The starting design was a 63-residue minibinder that lay against its target, a DUF4269 domain-containing protein from Kiloniella, with one strand and two helices.

Target sequence (possibly one domain of the protein): MPRDYLQVIAQLDLTSVLQGYQYTIIGTPPLEIDIDSSDLDIACQADDPAVLSRHLRHCYGHYPDYLEKEYHFSSLSARIVTFEMQEWPVEFFIQNQPLSQQNGVRHFAIEKRLLDLCGPSFKQSVIALKNRGIKTEPAFAELLGIKGDPYINLLKLENCSDSQLRGLYFSRENPGHM

Starting binder: QLSLAEQFELRKKRMAPALSKVKVTNIAGAEASGRKMTKKEEDRDFLVYHRVYMGQKELEGLQ

Structure prediction before any mutation:
Amino acid sequence: MPRDYLQVIAQLDLTSVLQGYQYTIIGTPPLEIDIDSSDLDIACQADDPAVLSRHLRHCYGHYPDYLEKEYHFSSLSARIVTFEMQEWPVEFFIQNQPLSQQNGVRHFAIEKRLLDLCGPSFKQSVIALKNRGIKTEPAFAELLGIKGDPYINLLKLENCSDSQLRGLYFSRENPGHM
Amino acid sequence: QLSLAEQFELRKKRMAPALSKVKVTNIAGAEASGRKMTKKEEDRDFLVYHRVYMGQKELEGLQ
Repeated sequence: MPRDYLQVIAQLDLTSVLQGYQYTIIGTPPLEIDIDSSDLDIACQADDPAVLSRHLRHCYGHYPDYLEKEYHFSSLSARIVTFEMQEWPVEFFIQNQPLSQQNGVRHFAIEKRLLDLCGPSFKQSVIALKNRGIKTEPAFAELLGIKGDPYINLLKLENCSDSQLRGLYFSRENPGHM
Repeated sequence: QLSLAEQFELRKKRMAPALSKVKVTNIAGAEASGRKMTKKEEDRDFLVYHRVYMGQKELEGLQ
């Protein structure tokens, strides 16, 4: 049976639950490169992540596998809320920074752009690598010939033109076709 | 030449000293106390570091 993450989004009722917060749905399902183990990922901005995560606990704390964690990195922090809804793992990732500056949102944006520019063969190749256990950003980097740390170096593509991005893929696969 | 999976594991290993400085607090929900972390749980902590960390120059220094 195909998984339908849109039904999970409807049940989450994010417009109501996240009223007053900026959020965006990211990750592999909206990109159509999800695999059976993939989760739903909601990136959130909150001035106080603890206030939002407590609110999410009141709303979702009864769902299976509910877990709420806080990560502290010197002066930085994040709150993560995870649980299962309709057999989907759901993750809220909460930071006190604008969404456009969050690395998860930046990765989503460049990945969406690459999928749009490089077409269905590229998309199928990403899915094939992920089904072999390769994480998303490393899979993109492999197909584009990007060396070094894929999480860092994929973001450097934000400044490339559409022509440059298409060139990374098509010059490696098959010159003169597409 | 390292496979993609081996490259990922090496990056995790090189970042382990920075990850050991991260304070992780379980706020709510069940967690098996004292058990060894699964690979999926370890990958989450590594990926959280990439999601939160803003200083690209410091990440490059960990490579």

The binder's strand, from Lys23 to Ala28, paired backbone to backbone with the target's Glu68, Glu70 and His72. Its second helix covered the target's Tyr71, Phe73, Ile80 and Phe93, while its first reached Ile134, Lys135 and the loop around Asp149. Every structure and binding outcome described here was computed, not measured. Each trial changed the binder and was compared with the baseline, the best design up to that point.

The first trial made Thr25→Arg, at a strand position whose backbone bonded to the target's Glu70. Predicted binding was about the same, so the baseline stayed. Arginine added a salt bridge to Glu70 but also came near the target's Arg79, and attraction and repulsion may have cancelled.

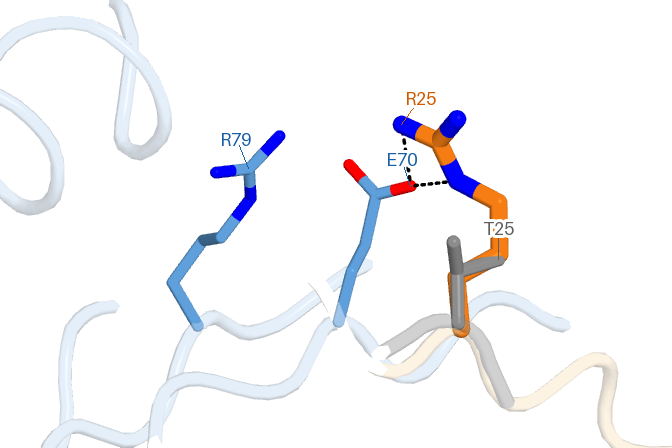
Thr25→Arg beside the target's Glu70 and Arg79, with the old side chain gray, the new one orange and target residues blue. Each close-up shows one of several predicted models, with close polar atoms joined by dashes; a bond that most other predictions lack is treated as absent in the text.

Next came Ala5→Ser in the first helix, where alanine only grazed the target's Ile134. This was expected to make no real difference and was not kept. Serine was just as marginal a contact, probably with too little to gain or lose.

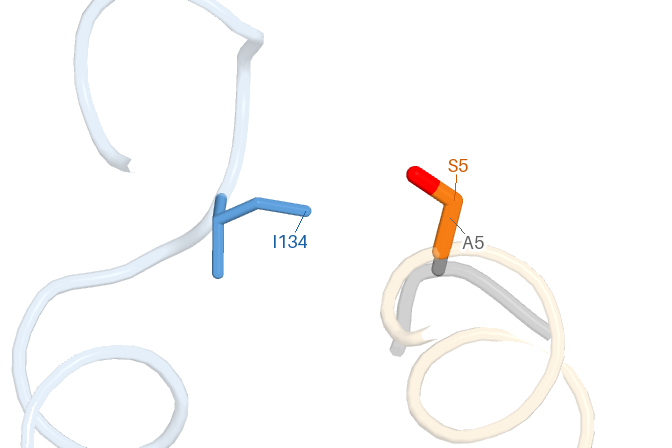
Ala5→Ser near the target's Ile134.

His50→Lys changed a second-helix residue that rested on the target's Tyr151 and bonded through its backbone to Asn103. The variant was predicted to bind better and became the baseline. Lysine kept both contacts and added a salt bridge to the target's Asp149, the likely source of the gain.

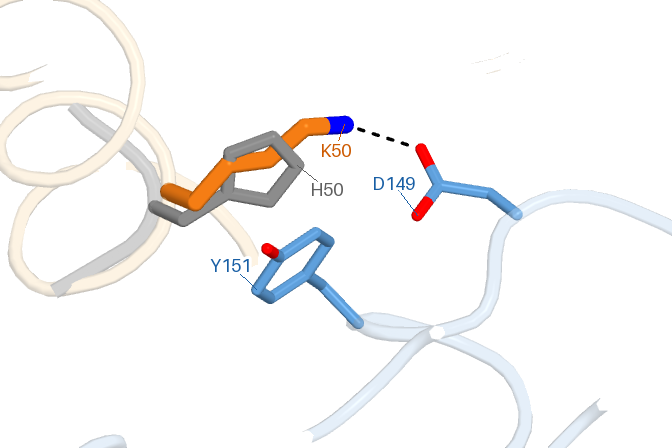
His50→Lys with the target's Asp149 and Tyr151.

The following trial combined Lys21→Leu, Gly29→Pro and Lys50→Glu. Lys21 had lain against the target's Phe73, Gly29 had brushed Tyr66 and Leu67, and Lys50 had paired with Asp149. Together the changes were expected to hurt, and they were dropped. Leucine stayed on Phe73 and proline met Leu67, but glutamate lost the lysine's contacts and put a negative charge beside Asp149. That repulsion is a plausible cause, though it was not isolated.

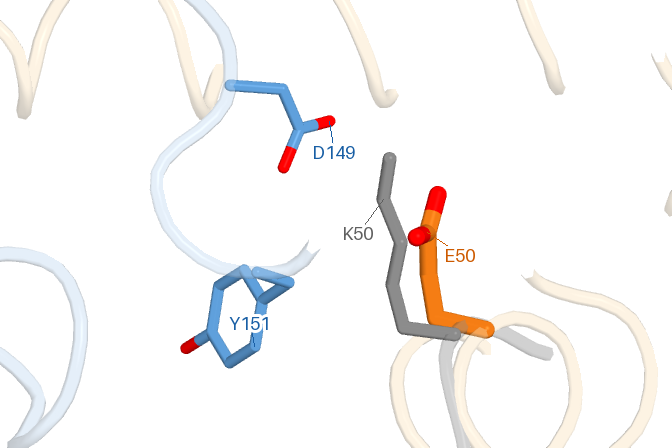
Lys50→Glu with the target's Asp149 and Tyr151.

Met15→Gln replaced a first-helix residue with no consistent hold on the target. The change was expected to help and was carried forward. Glutamine's amide can donate a hydrogen bond where methionine cannot, and its new bond to the target's Asp149 probably explains the improvement.

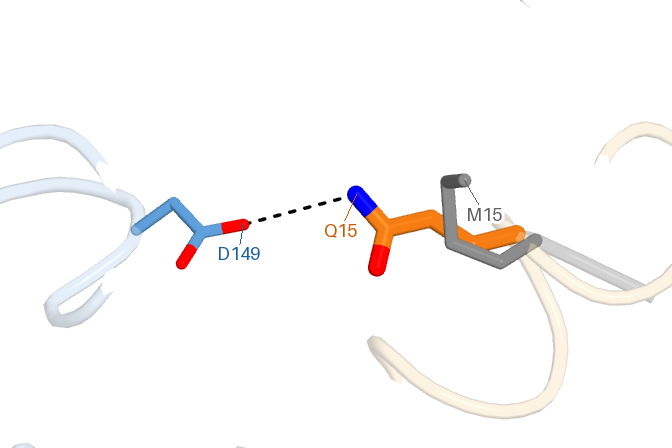
Met15→Gln beside the target's Asp149.

Lys23→Glu, Asn26→Pro and Arg51→Gln were then tried together. Lys23 had paired with the backbone of the target's His72, and Asn26 had skimmed Leu67, Glu68 and Lys69. Arg51 had formed salt bridges with Asp41 and Glu91 and touched Phe93, Asn103 and Gly104. The design was predicted to bind far worse and was discarded. The His72 pairing survived, but Gln51 kept only a backbone bond to Asn103, and proline generally suits strands poorly. This trial could not apportion the blame.

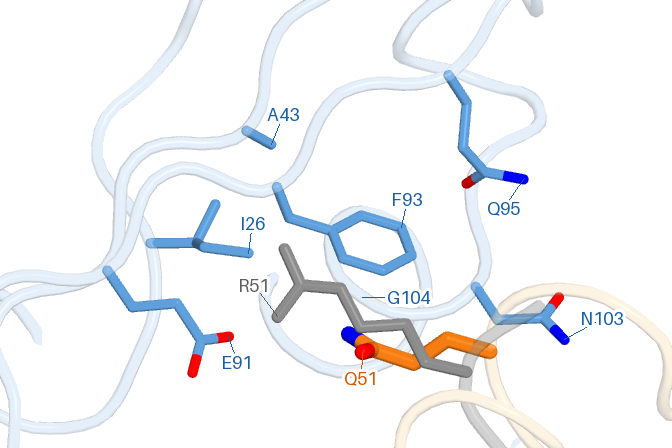
Arg51→Gln among target residues including Glu91, Phe93, Asn103 and Gly104.

Ile27→Ala shortened a strand residue that bonded to the backbone of the target's Glu68 and nestled against Glu68, Lys69, Glu70 and Arg79. Predicted binding was far worse, and isoleucine stayed. The binder shifted, with Ala27 landing on the target's Gly61 and Tyr66 and the binder's Lys23 pairing with Glu70 instead of His72. The branched side chain had apparently held the strand in register.

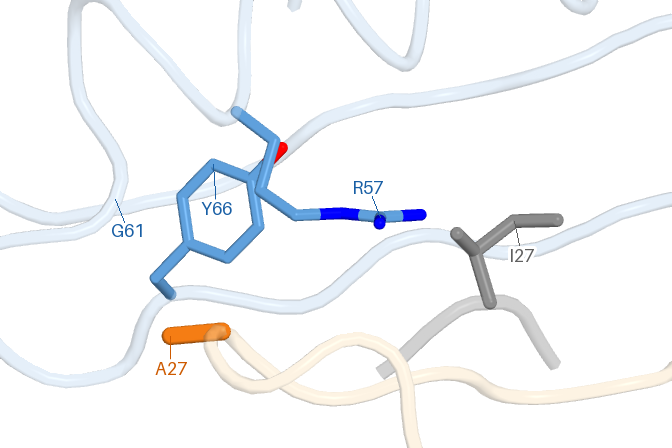
Ile27→Ala near the target's Arg57, Gly61 and Tyr66, with the old binder laid onto the new pose.

Lys23→Glu was next made alone, at the position paired with the target's His72. It was expected to hurt greatly and was rejected. The backbone bond persisted, and although the binder's Glu58 lost touch with the target's Phe73 and Ser74, the contacts offered no clear explanation for so large an effect.

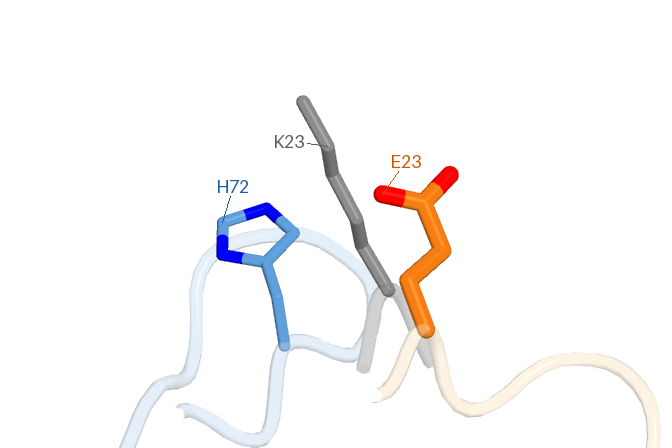
Lys23→Glu beside the target's His72.

Arg51→Gln also had its own trial, replacing the partner of the target's Asp41 and Glu91. This variant was predicted to bind worse and was set aside. Glutamine retained only the contact with Phe93, so in this setting the lost salt bridges probably went uncompensated.

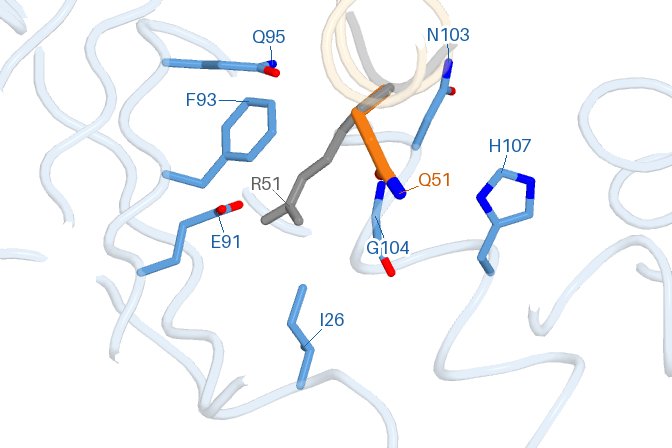
Arg51→Gln with the target's Glu91, Phe93, Asn103 and Gly104.

Another trial joined Lys23→Glu, opposite the target's His72, with Met54→Ile and Gly55→Ala in the second helix. Met54 had rested on the target's Tyr151 and Ile152, while Gly55 had no regular partner. The combination was expected to hurt, leaving the baseline in place. Ile54 reached only Ile152, and Ala55 lightly touched Leu76, Gln95, Gln97 and Asn103. Since Glu23 alone had been unfavorable, neither helix change could be judged.

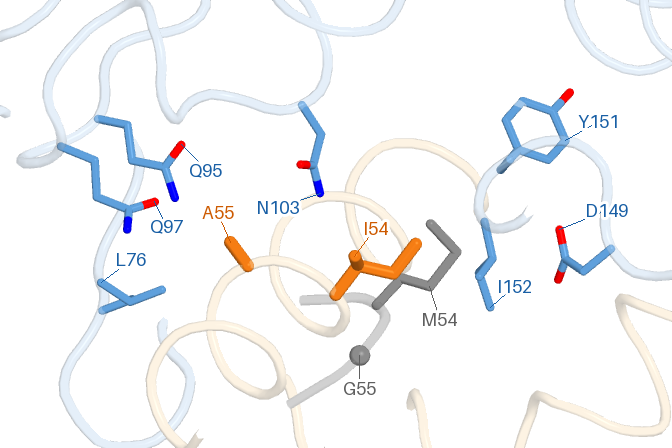
Met54→Ile and Gly55→Ala among target residues including Leu76, Asn103, Tyr151 and Ile152.

Lys23→Glu and Arg51→Gln, at the His72 pairing and the Asp41 and Glu91 salt bridges, were then combined with Tyr49→Gln. In the baseline, Tyr49 made no lasting target contact. The result was predicted to bind better, and all three changes entered the baseline. Gln49 settled on the target's Tyr71, Gln51 lay against Phe93 and Asn103, and the binder's Phe8 and Val22 picked up Tyr151 and Phe73. The binder may have seated differently enough to offset its losses. Tyr49→Gln was never tested alone, so the credit belongs to the combination, even though its other members had each been expected to hurt.

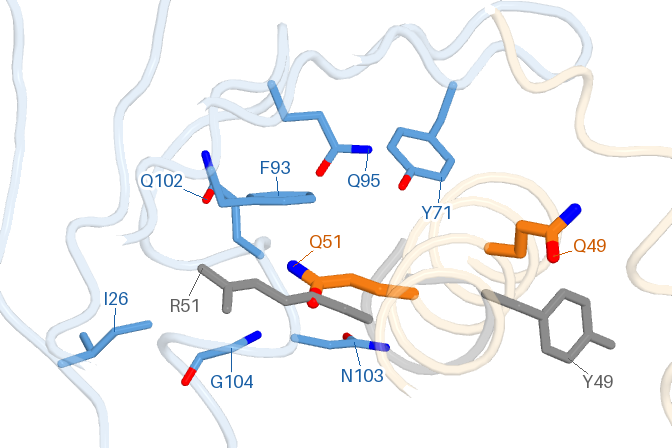
Arg51→Gln and Tyr49→Gln with target residues including Tyr71, Phe93 and Asn103.

Glu23→Leu revisited the residue paired with the target's His72. Predicted binding hardly moved, and glutamate stayed. Leucine made the same backbone bond, which suggests that the pairing mattered more than the charge in this baseline.

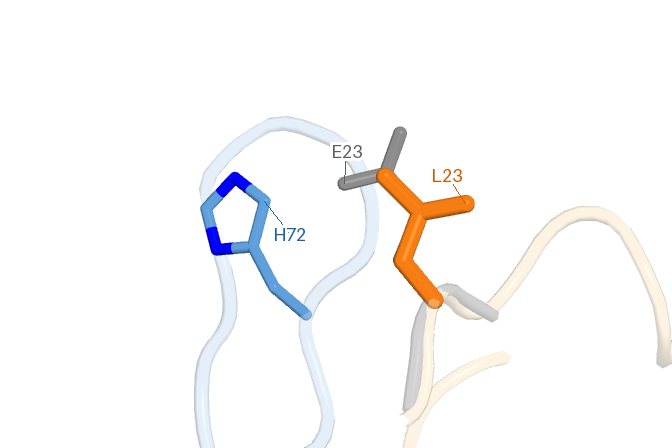
Glu23→Leu beside the target's His72.

Lys50→His restored the original residue where lysine contacted the target's Asp149 and Tyr151. This was expected neither to help nor to hurt, so lysine remained. Histidine now hydrogen-bonded to Asp149 and leaned on Ile152. The starting histidine had lacked that bond, so engaging Asp149 may count for more than which residue does it.

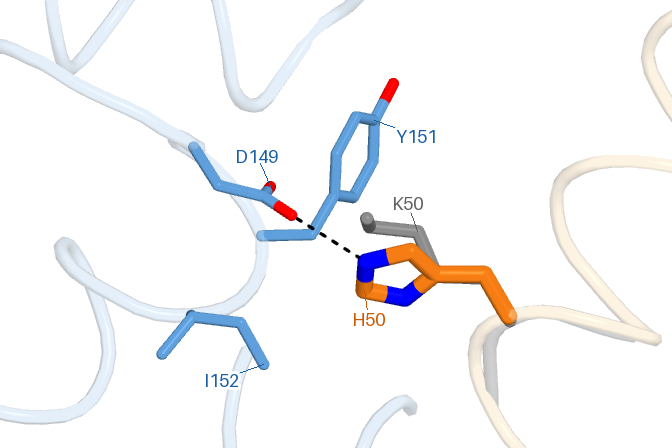
Lys50→His with the target's Asp149, Tyr151 and Ile152.

Asn26→Trp enlarged a strand residue that only skirted the target's Glu68 and Lys69. The variant was predicted to bind about as well and was not adopted. Tryptophan spread over Leu67 and Lys69, but that extra contact evidently added little.

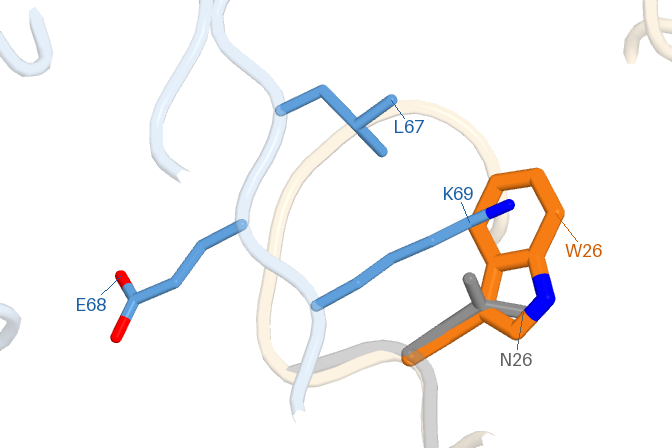
Asn26→Trp with the target's Leu67, Glu68 and Lys69.

Gln51→Asn trimmed the side chain lying against the target's Phe93 and Asn103. Predicted binding was essentially unchanged, as was the baseline. Asparagine touched only Asn103, implying that the Phe93 contact from this position was by now dispensable.

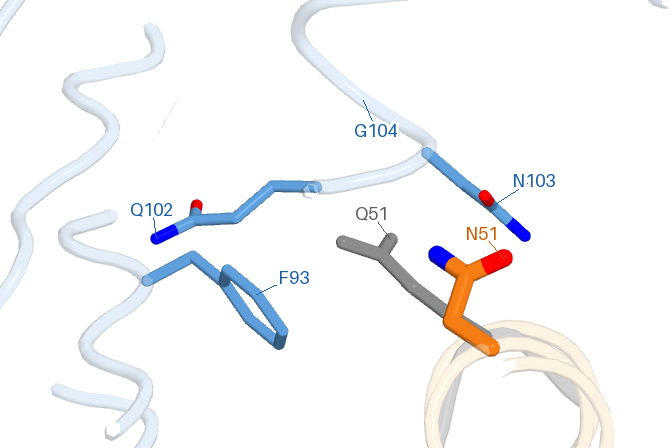
Gln51→Asn with the target's Phe93, Gln102, Asn103 and Gly104.

Asp45→Leu altered a second-helix residue that formed a salt bridge with the target's Lys69 and both touched and hydrogen-bonded to Tyr71. It was expected to hurt severely and was rejected. The binder could no longer be placed with confidence, so no new contacts could be read. Leucine is similar in size but can make neither polar bond, which suggests those bonds anchored the helix.

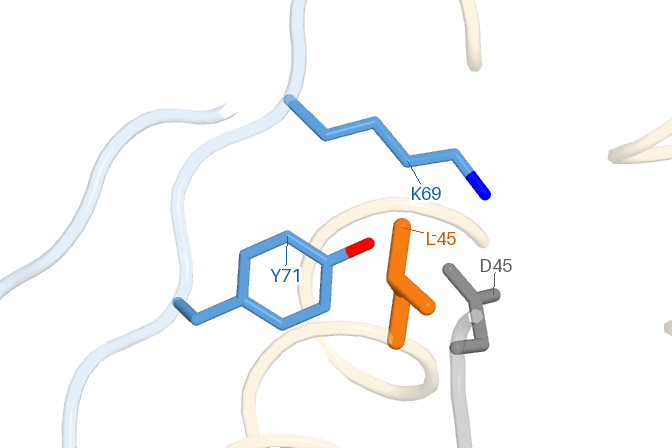
Asp45→Leu with the target's Lys69 and Tyr71, the variant laid onto the earlier design's pose.

Glu23→Ser, Ile27→Asp and Met37→Trp were made together. The first two positions paired with the target's His72 and Glu68, while Met37, in a loop, grazed Lys69. This design was predicted to bind far worse and was dropped. Trp37 rested on Lys69, but Ser23 slipped to Glu70 and Asp27 moved to Gly61 and Tyr66. The resemblance to Ile27→Ala points to the loss of isoleucine, although the other changes may have contributed.

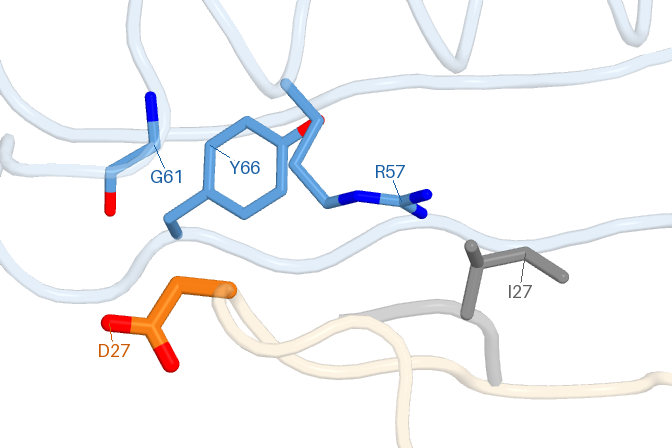
Ile27→Asp near the target's Arg57, Gly61 and Tyr66, with the old binder laid onto the new pose.

The best design overall carried Met15→Gln, Lys23→Glu, Tyr49→Gln, His50→Lys and Arg51→Gln. It was predicted to bind far better than the start, with a confidently modelled interface.

Final binder: QLSLAEQFELRKKRQAPALSKVEVTNIAGAEASGRKMTKKEEDRDFLVQKQVYMGQKELEGLQ

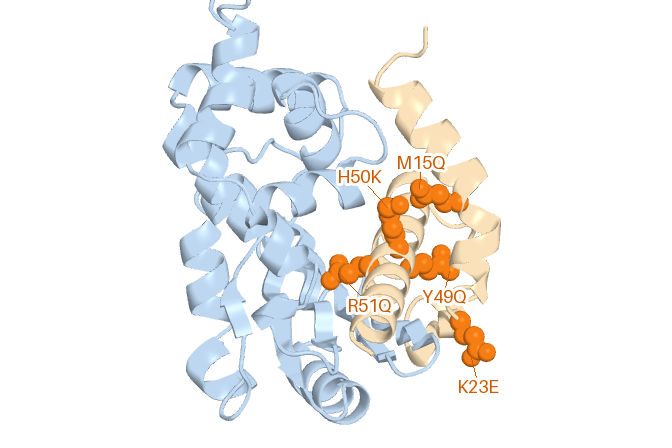
The whole final complex, with the target pale blue, the binder pale orange and the side chains that differ from the start as orange spheres.

For this target, the predictions favor a binder strand paired with the target's Glu68, Glu70 and His72, with a branched hydrophobic residue like Ile27 holding the register. They favor an acidic side chain at binder position 45, facing the target's Lys69 and Tyr71, and hydrogen-bond donors or positive charge toward the target's Asp149, as Gln15 and Lys50 supplied. The binder's Phe8, Val22, Leu47 and Val48 gave nonpolar cover to the target's Tyr71, Phe73, Phe93 and Tyr151, though these positions were never varied.

The predictions argue against a small or acidic residue at binder position 27, a hydrophobic one at 45 and, less certainly, a negative charge at 50. Changes at 5, 25 and 26 brought no expected gain. Positions 23, 49 and 51 are best treated as a set, because Glu23 and Gln51 were each disfavored alone and were favored only together with Gln49.